# Mutations in an antibody Fv designed against a Halorientalis sulfurtransferase

Target, a rhodanese-related sulfurtransferase from Halorientalis (possibly a single domain): MSNTDIEAVEVARRLETDDAAELFVLDVRKERDYAQRRIPESTNVPVYEDLLQYDYSGLENHLDELPENEEIAVVCKAGVTSARAAEFLRAQGFEAKSVRNGMHAWGRVDHDMQ

Starting Fv: VH: QVQLVQSGAEVKKPGASVKVSCKASGYTFTFSMIQWVRQAPGQGLEWMGEIFPGNGDAEYTENFKDRVTMTRDTSTSTVYMELSSLRSEDTAVYYCARDSEKYPTYYVFDVWGQGTLVTVSS VL: DIQMTQSPSSLSASVGDRVTITCGASENINSFLNWYQQKPGKAPKLLIYGASSLEDGVPSRFSGSGSGTDFTLTISSLQPEDFATYYCQNGYSSPVTFGQGTKVEIK

Folding the sequences together gives this model.
């Protein structure tokens, strides 16, 4: 696994420990998708359609809302648009990684932890 | 138009392997999961696993974990499911299905291949 | 694993009848339940996703309801082309599981 990705199980581990304040979870999915199921305490910036087109303007408008000194875990449904978002954020100077296989992988982890 | 076209029917002996292909067209191949589901004659649907064509990651059910391998070839927009150590109870129609990003929920199989009959007989 | 149990296993009904099929999940799956129709010799076809959302191109006589563990597929006025087997499917988590199917026969 590359150092540009983070596993869903690791996100779950970090959120359950005292490390939660050091991991910022950014969800780039559509607002409706985020509302139905989300990683706890994640933040939604719904720029999925923009990211499909390599249009970073929506995400760029939210950079002031992102932590400069925390690791950012970017999530989408399967990892495609979150990888693009994370790459863009790294180019802007953030410590950003994409959640590998996105909310698909999170669904397996969330169920196992219940 | 979105299509999944599968390889043709196969007849195998116990102990052999089978590799079924599923060629996608009409959408961005690397953006959607591909699911594999089988159906024994007169029986219901059994999920085998999934592969994400974007990175090649696959997950299998416990029942198939030791015998199934899923791969993809992005240059031909094709996924493959190989089932080894075949038994007579593996006789079934094998389907691939698209799990599209457009739905707000998960495991929504909106487009299915036509099915591939695999017959295992001695 | 989440078990899905459909009822009834089969039924016979006349054209124009209201048909109701139920699906029970062994665990809470919220609204992450999908319904498929399968005609003999054909692949399954998506009817309803997310318990109650009708897939594009599916006739409005089909509807779904429920959440949690109890779900229902309704055909408000059965048509001859609705002769098929219907499956519910857990869409909440892996492993993906299906109900055993409900065969609907037209009299």
């Amino acid at each position: 696994m590359s150092n540009t990705d983070i596993e869903a199980v690791e996100v779950a581990r970090r959120l359950e420990t005292d490390d939660a304040a050091e991991l910022f979870v950014l969800d780039v999915r559509k607002e409706r998708d985020y509302a139905q199921r989300r990683i706890p305490e994640s933040t939604n910036v719904p720029v999925y359609e923009d990211l499909l087109q390599y249009d970073y303007s929506g995400l760029e408008n939210h950079l002031d809302e992102l932590p400069e000194n925390e690791e950012i875990a970017v999530v989408c449904k399967a990892g495609v648009t979150s990888a693009r978002a994370a790459e863009f954020l790294r180019a802007q100077g953030f410590e950003a990684k994409s959640v590998r296989n996105g909310m698909h992988a999170w669904g397996r982890v969330d169920h196992d932890m219940q | 138009q979105v299509q999944l076209v599968q390889s043709g029917a196969e007849v195998k002996k116990p102990g052999a392997s089978v590799k079924v292909s599923c060629k996608a067209s009409g959408y961005t191949f690397t953006f959607s999961m591909i699911q594999w589901v089988r159906q024994a004659p007169g029986q219901g649907l059994e999920w085998m696993g999934e592969i994400f064509p974007g990175n090649g990651d696959a997950e299998y059910t416990e029942n198939f974990k030791d015998r199934v391998t899923m791969t993809r070839d992005t240059s031909t927009s094709t996924v493959y499911m190989e089932l080894s150590s075949l038994r007579s109870e593996d006789t079934a129609v094998y389907y691939c299905a698209r799990d599209s990003e457009k739905y707000p929920t998960y495991y929504v199989f909106d487009v299915w291949g036509q099915g591939t009959l695999v017959t295992v007989s001695s | 694993d989440i078990q899905m149990t459909q009822s009834p296993s089969s039924l016979s009904a006349s054209v124009g009848d209201r048909v109701t099929i139920t699906c029970g999940a062994s665990e809470n799956i919220n609204s992450f339940l999908n319904w498929y129709q399968q005609k003999p010799g054909k692949a399954p076809k998506l009817l309803i996703y997310g318990a109650s959302s009708l897939e594009d191109g599916v006739p409005s006589r089909f509807s779904g309801s429920g959440s949690g563990t109890d779900f229902t597929l309704t055909i408000s006025s059965l048509q001859p082309e609705d002769f098929a087997t219907y499956y519910c499917q857990n869409g909440y988590s892996s492993p993906v599981t299906f109900g055993q199917g409900t065969k609907v026969e037209i009299k």

Numbering is sequential along each chain. Binder residues are labelled VH or VL, and unlabelled residues belong to the target. All structures and effects on binding were inferred by computation, and none was measured.

The site combined basic residues, including Arg37, Lys77, Arg100 and Arg108, with a small nonpolar patch at Ala78 and Val80. In the starting model, CDR-H3 hydrogen bonded to Lys77, Tyr48 and His104. CDR-H2 formed salt bridges with Arg100 and Arg108 and joined CDR-H1 over the nonpolar patch, while VL lay against Arg37, Arg108 and His111. The starting Fv served as the initial running best.

## VH Glu59Met

Binding with VH Glu59Met was predicted to worsen. Both side chains at this CDR-H2 position packed against Arg108, but methionine removed a negative charge beside the arginine and made no new contact, which may explain the loss. The mutation was set aside.

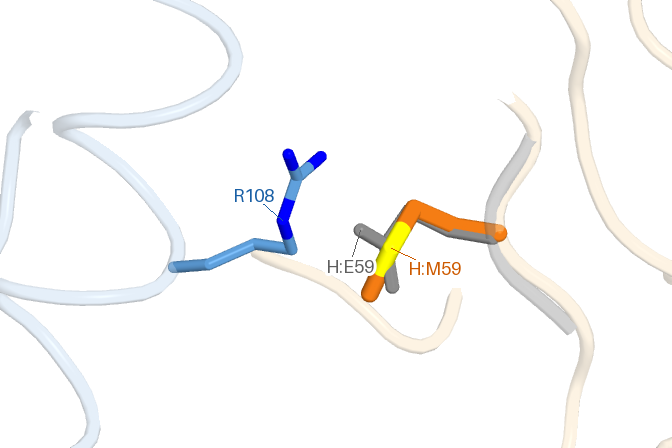
VH Glu59Met beside Arg108, with the old side chain in gray, the new one in orange and the target in blue. Here and below, any dashes link polar atoms that lie close in one sampled model; the text goes by what most predictions agree on, which may be fewer bonds.

## VL Phe32Asn and VL Tyr92Met

The VL Phe32Asn and VL Tyr92Met mutations severely compromised predicted affinity. Both original rings, in CDR-L1 and CDR-L3 respectively, had rested on Arg37. VL Tyr92 had also contacted His111 and hydrogen bonded to Gln114. The candidate could not be placed reliably on the target, so its contacts were unknown and neither mutation could be singled out. Both were discarded.

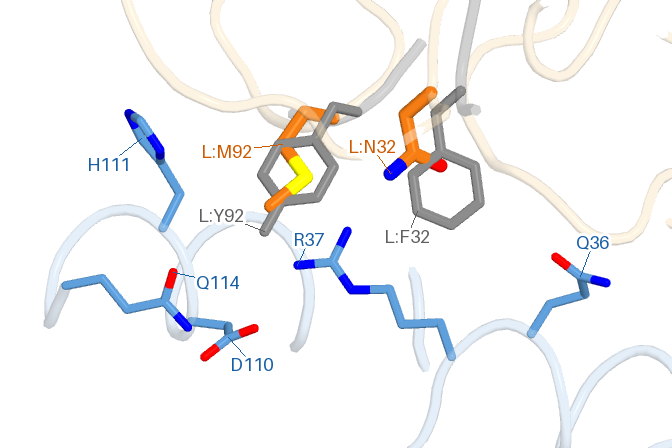
VL Tyr92Met and VL Phe32Asn with Gln36, Arg37, Asp110, His111 and Gln114.

## VH Asp57Asn

In comparison to the running best, the binder carrying VH Asp57Asn showed a large loss of predicted affinity. The CDR-H2 aspartate had formed a salt bridge with Arg100 and a hydrogen bond to Asn101. The new pose was uncertain, but asparagine keeps the shape of aspartate without its charge, which suggested that the salt bridge mattered. Aspartate was retained.

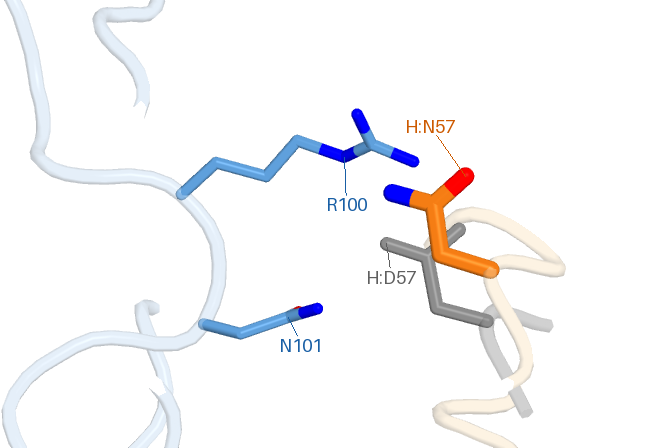
VH Asp57Asn beside Arg100 and Asn101.

## VH Tyr107Ser

VH Tyr107Ser was computed to destabilize binding and was rejected. The tyrosine, in CDR-H3, had packed against His104. Serine is probably too small to replace that ring, although no dependable pose was available to confirm this.

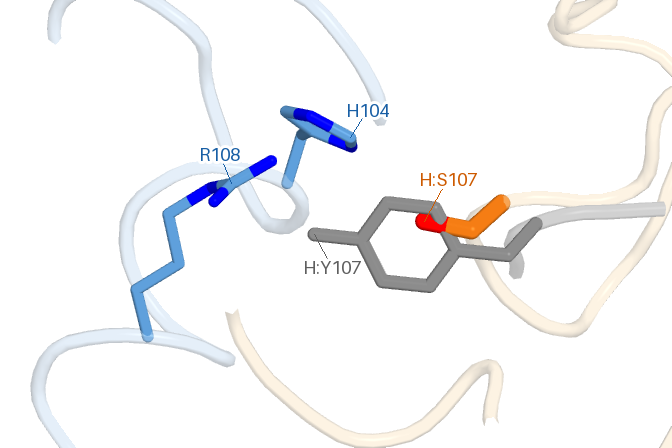
VH Tyr107Ser with His104 and Arg108.

## VH Phe52Leu and VH Tyr107Phe

The modelled interaction between the target and the candidate carrying VH Phe52Leu and VH Tyr107Phe suffered. VH Phe52, in CDR-H2, had covered Ala78 and Val80, while VH Tyr107 had contacted His104. The loss could have come from exchanging a flat ring for a branched chain, from removing the tyrosine hydroxyl, or from both. The pose was too uncertain to help, and neither mutation was kept.

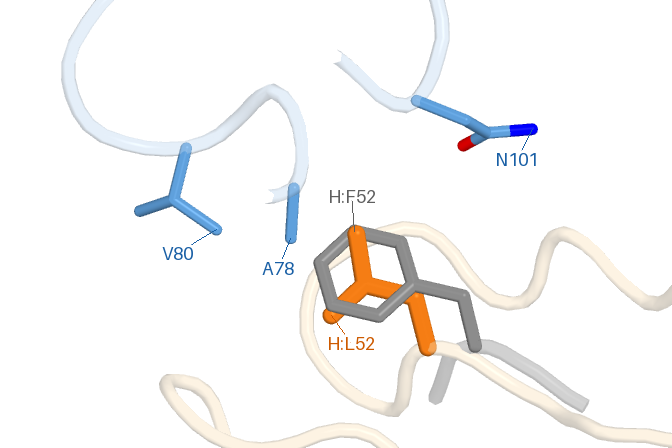
VH Phe52Leu with Ala78, Val80 and Asn101.

## VH Glu59Asp

The VH Glu59Asp candidate was expected to bind more weakly than the running best. Glutamate had packed against Arg108, whereas the shorter aspartate formed a salt bridge with it. Since methionine had kept the packing and also lost ground, both length and charge may have counted in this background. Glutamate stayed in place.

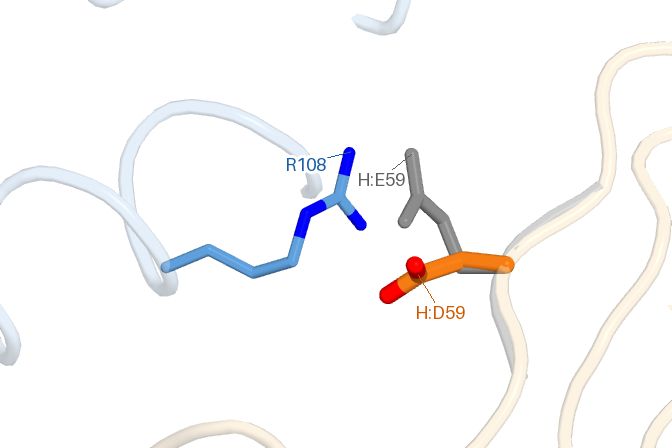
VH Glu59Asp beside Arg108.

## VL Ser94Trp

Predicted binding improved with VL Ser94Trp. The CDR-L3 serine had touched only Arg108, while tryptophan packed against both Arg108 and His111. Its broad indole ring plausibly suited these flat side chains.

Neighbouring contacts also shifted. The Arg108 salt bridge passed from VH Glu50 to VH Glu59, VL Phe32 gained packing on Gln36, and VL Glu27 and VL Tyr92 lost contacts with His111. This candidate became the running best.

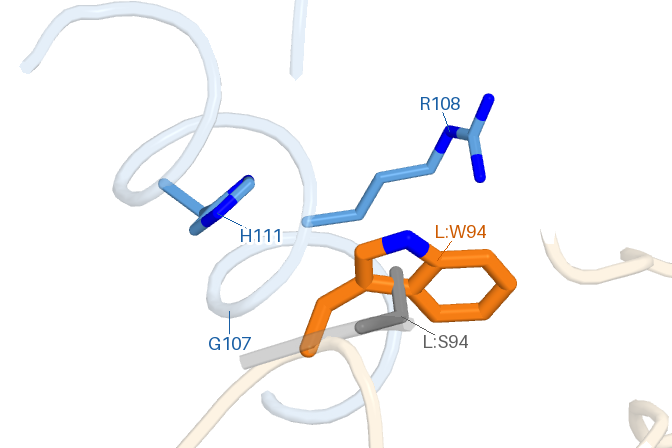
VL Ser94Trp with Gly107, Arg108 and His111.

## VH Asp57Glu and VL Trp94Ser

Together, VH Asp57Glu and VL Trp94Ser sharply compromised computed affinity. The pair lengthened the acid that had engaged Arg100 and Asn101 and removed the ring from Arg108 and His111. Undoing the previous gain presumably contributed, but no reliable pose emerged and the cost of the longer acid remained unclear. The running best was unchanged.

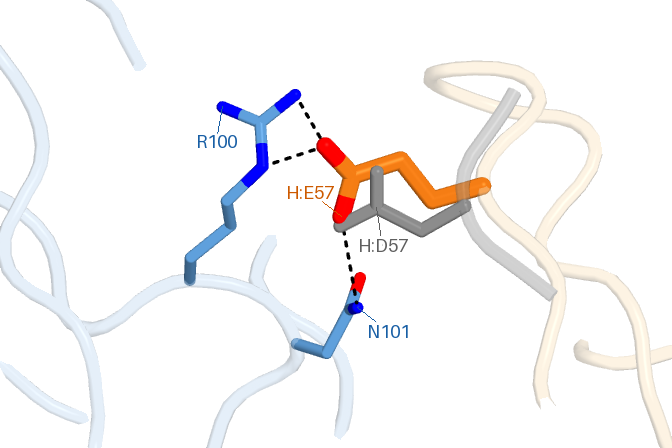
VH Asp57Glu beside Arg100 and Asn101.

## VH Glu59Met and VH Pro104Ser

Relative to the running best, the binder carrying VH Glu59Met and VH Pro104Ser showed a gain in predicted affinity. VH Met59 gave up the salt bridge with Arg108 but packed along His104, Ala105 and Arg108. In CDR-H3, the proline had only grazed Lys30 and Asp33, whereas VH Ser104 packed against Lys30 and Tyr48 and hydrogen bonded to Asp33. New hydrogen bonds also joined VH Glu50 to His104 and the VH Tyr60 backbone to Arg108.

The earlier loss with methionine alone made serine a tempting explanation. However, VL Trp94 had since been added and methionine now made broader contacts, so the credit could not be divided. Both mutations were carried forward.

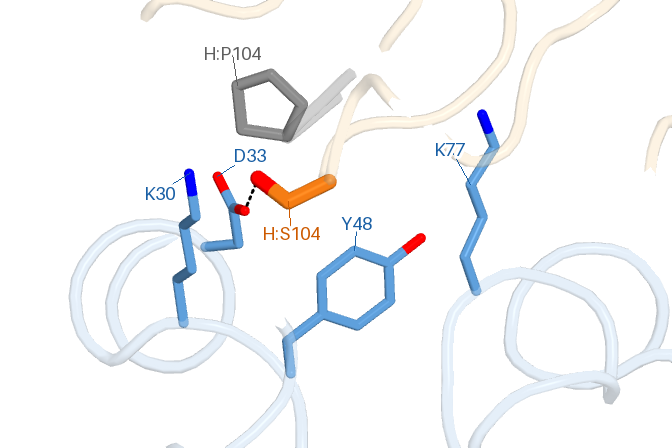
VH Pro104Ser with Lys30, Asp33, Tyr48 and Lys77.

## VL Phe32Asn

VL Phe32Asn was roughly neutral for modelled binding. A hydrogen bond to Gln36 replaced the ring's packing on that residue, while the VL Ser31 backbone lost its own bond to Gln36. These changes may have balanced out. The result cast suspicion on VL Tyr92Met in the earlier pair, although the background had differed. The running best kept its phenylalanine.

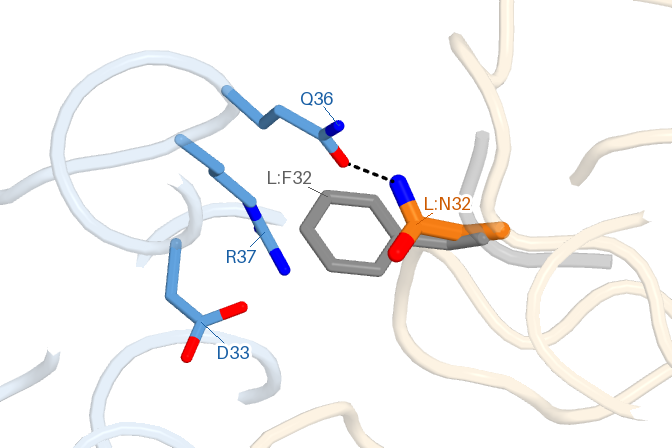
VL Phe32Asn with Asp33, Gln36 and Arg37.

## VH Asp57Glu and VL Trp94Ser in the VH Met59 and VH Ser104 background

With VH Asp57Glu and VL Trp94Ser, the predicted interaction suffered greatly. VH Glu57 still engaged Arg100 and Asn101 and added a salt bridge with Arg108, but it came close to the like charge of Glu7. VL Ser94 scarcely reached Arg108 or His111. VH Met59 lost its packing on His104 and Ala105, and VH Tyr60 lost its bond to Arg108.

Repulsion and lost packing may both have outweighed the added salt bridges, which included one from VH Glu50 to Arg108. The pair was rejected.

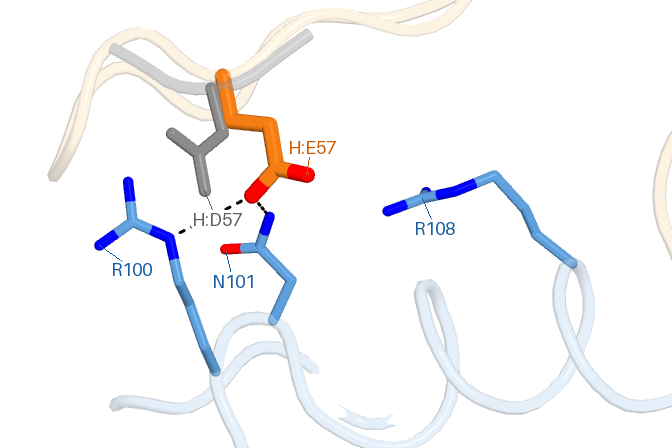
VH Asp57Glu with Arg100, Asn101 and Arg108.

## VH Asn55Tyr and VL Trp94Asp

The candidate with VH Asn55Tyr and VL Trp94Asp was predicted to bind less tightly than the running best. In CDR-H2, VH Tyr55 packed against Arg100 and Asn101 but lacked the asparagine's hydrogen bond to Asn101. VL Asp94 formed a salt bridge with Arg108 but no longer covered His111, and VH Phe52 and VH Met59 both lost contact with His104. Either mutation could have caused the decline, and neither was adopted.

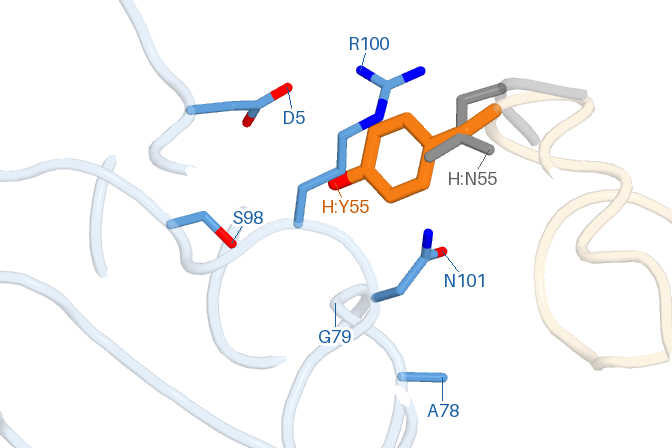
VH Asn55Tyr with Asp5, Ala78, Gly79, Ser98, Arg100 and Asn101.

## VH Phe31Leu and VL Phe32Leu

Computed binding improved with VH Phe31Leu and VL Phe32Leu. In CDR-H1, phenylalanine had by then only brushed Tyr54, Val80 and Arg84, whereas VH Leu31 packed against Val80. VL Leu32 preserved the contact with Gln36.

VH Phe52 shifted from Asn101 and His104 toward Val80, VH Met33 reached Asn101, and the VH Thr105 backbone bonded to Asp33, although VL Asn30 lost packing on Gln36. The smaller side chains may have let the loops settle more closely, but their effects were not separated. Both entered the running best.

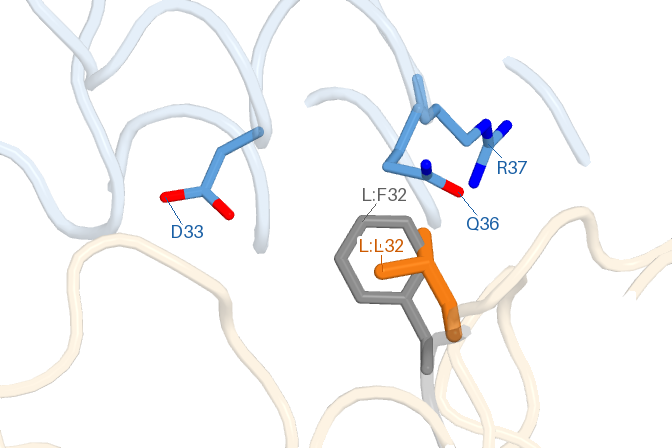
VL Phe32Leu with Asp33, Gln36 and Arg37.

## VL Leu32Glu

The VL Leu32Glu mutation compromised predicted affinity. Glutamate still packed against Gln36 but placed a negative charge near Asp33, whose bond to the VH Thr105 backbone disappeared. Repulsion was a likely cause, since uncharged asparagine had been tolerated here. Leucine was retained.

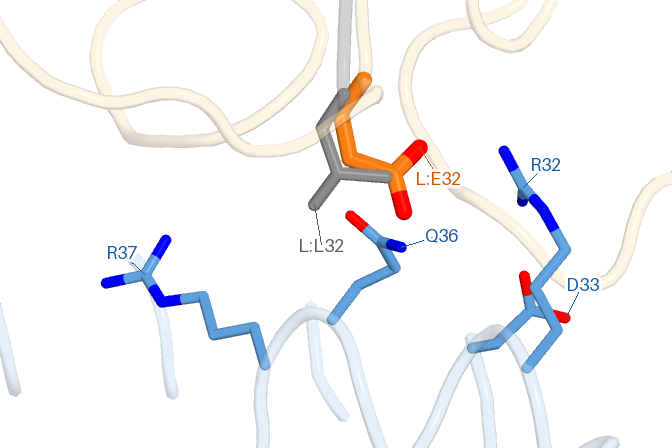
VL Leu32Glu with Arg32, Asp33, Gln36 and Arg37.

## VH Ser104Phe

Compared with the running best, the binder carrying VH Ser104Phe showed a loss of expected affinity. Phenylalanine packed against Arg32, Asp33 and Gln36 in place of Lys30 and Tyr48, and it bonded to Asp33 through its backbone. VH Phe52 and VH Glu101 both lost contact with Val80. The ring may have been too bulky for the space that serine occupied, and it was not kept.

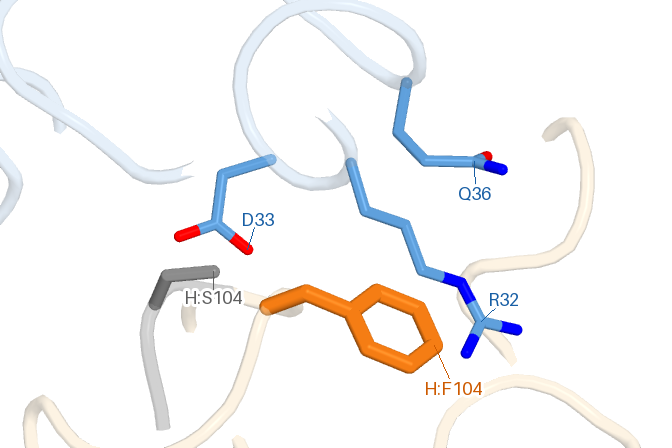
VH Ser104Phe with Arg32, Asp33 and Gln36, the old binder being laid onto the new pose.

## The final design

The best design overall carried VH Phe31Leu, VH Glu59Met, VH Pro104Ser, VL Phe32Leu and VL Ser94Trp. Its interface was modelled with confidence, and it was predicted to bind far better than the starting Fv.

Final Fv: VH: QVQLVQSGAEVKKPGASVKVSCKASGYTFTLSMIQWVRQAPGQGLEWMGEIFPGNGDAMYTENFKDRVTMTRDTSTSTVYMELSSLRSEDTAVYYCARDSEKYSTYYVFDVWGQGTLVTVSS VL: DIQMTQSPSSLSASVGDRVTITCGASENINSLLNWYQQKPGKAPKLLIYGASSLEDGVPSRFSGSGSGTDFTLTISSLQPEDFATYYCQNGYSWPVTFGQGTKVEIK

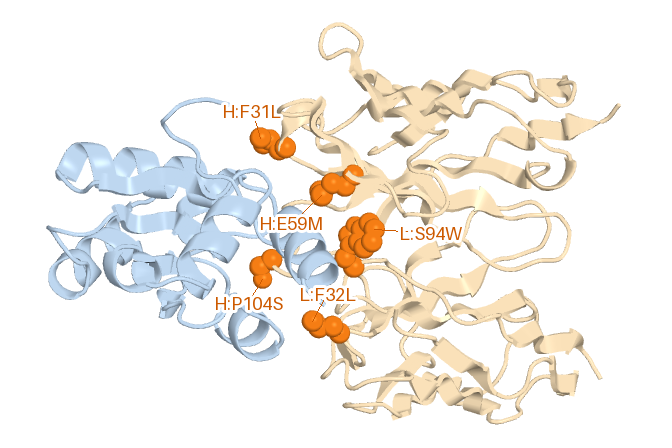
The final complex, with the target in pale blue, the binder in pale orange and side chains that differ from the start as orange spheres.

## What the predictions favored

The predictions favored a short acid at VH Asp57, facing Arg100 and Asn101, and a large aromatic at VL Trp94, across Arg108 and His111. They also supported a ring at VH Tyr107 against His104. The CDR-H3 backbone bonds to Lys77 persisted from start to finish, although their importance was not tested directly.

Evidence from paired mutations favored a small polar residue at VH Ser104 near Asp33, methionine at VH position 59 along His104 and Ala105 once VL Trp94 was present, and leucines at VH position 31 and VL position 32, against Val80 and Gln36 respectively. VH Phe52, VH Asn55 and VL Tyr92 seemed worth preserving, though each was changed only alongside another residue.

The predictions argued against neutralizing VH Asp57, shrinking VL Trp94 or VH Tyr107, putting a bulky ring at VH position 104, or bringing an acid close to Asp33. Despite the basic character of the site, a new salt bridge to Arg108 was no guarantee of better predicted binding, and it repeatedly appeared in candidates that had given up packing there and lost ground.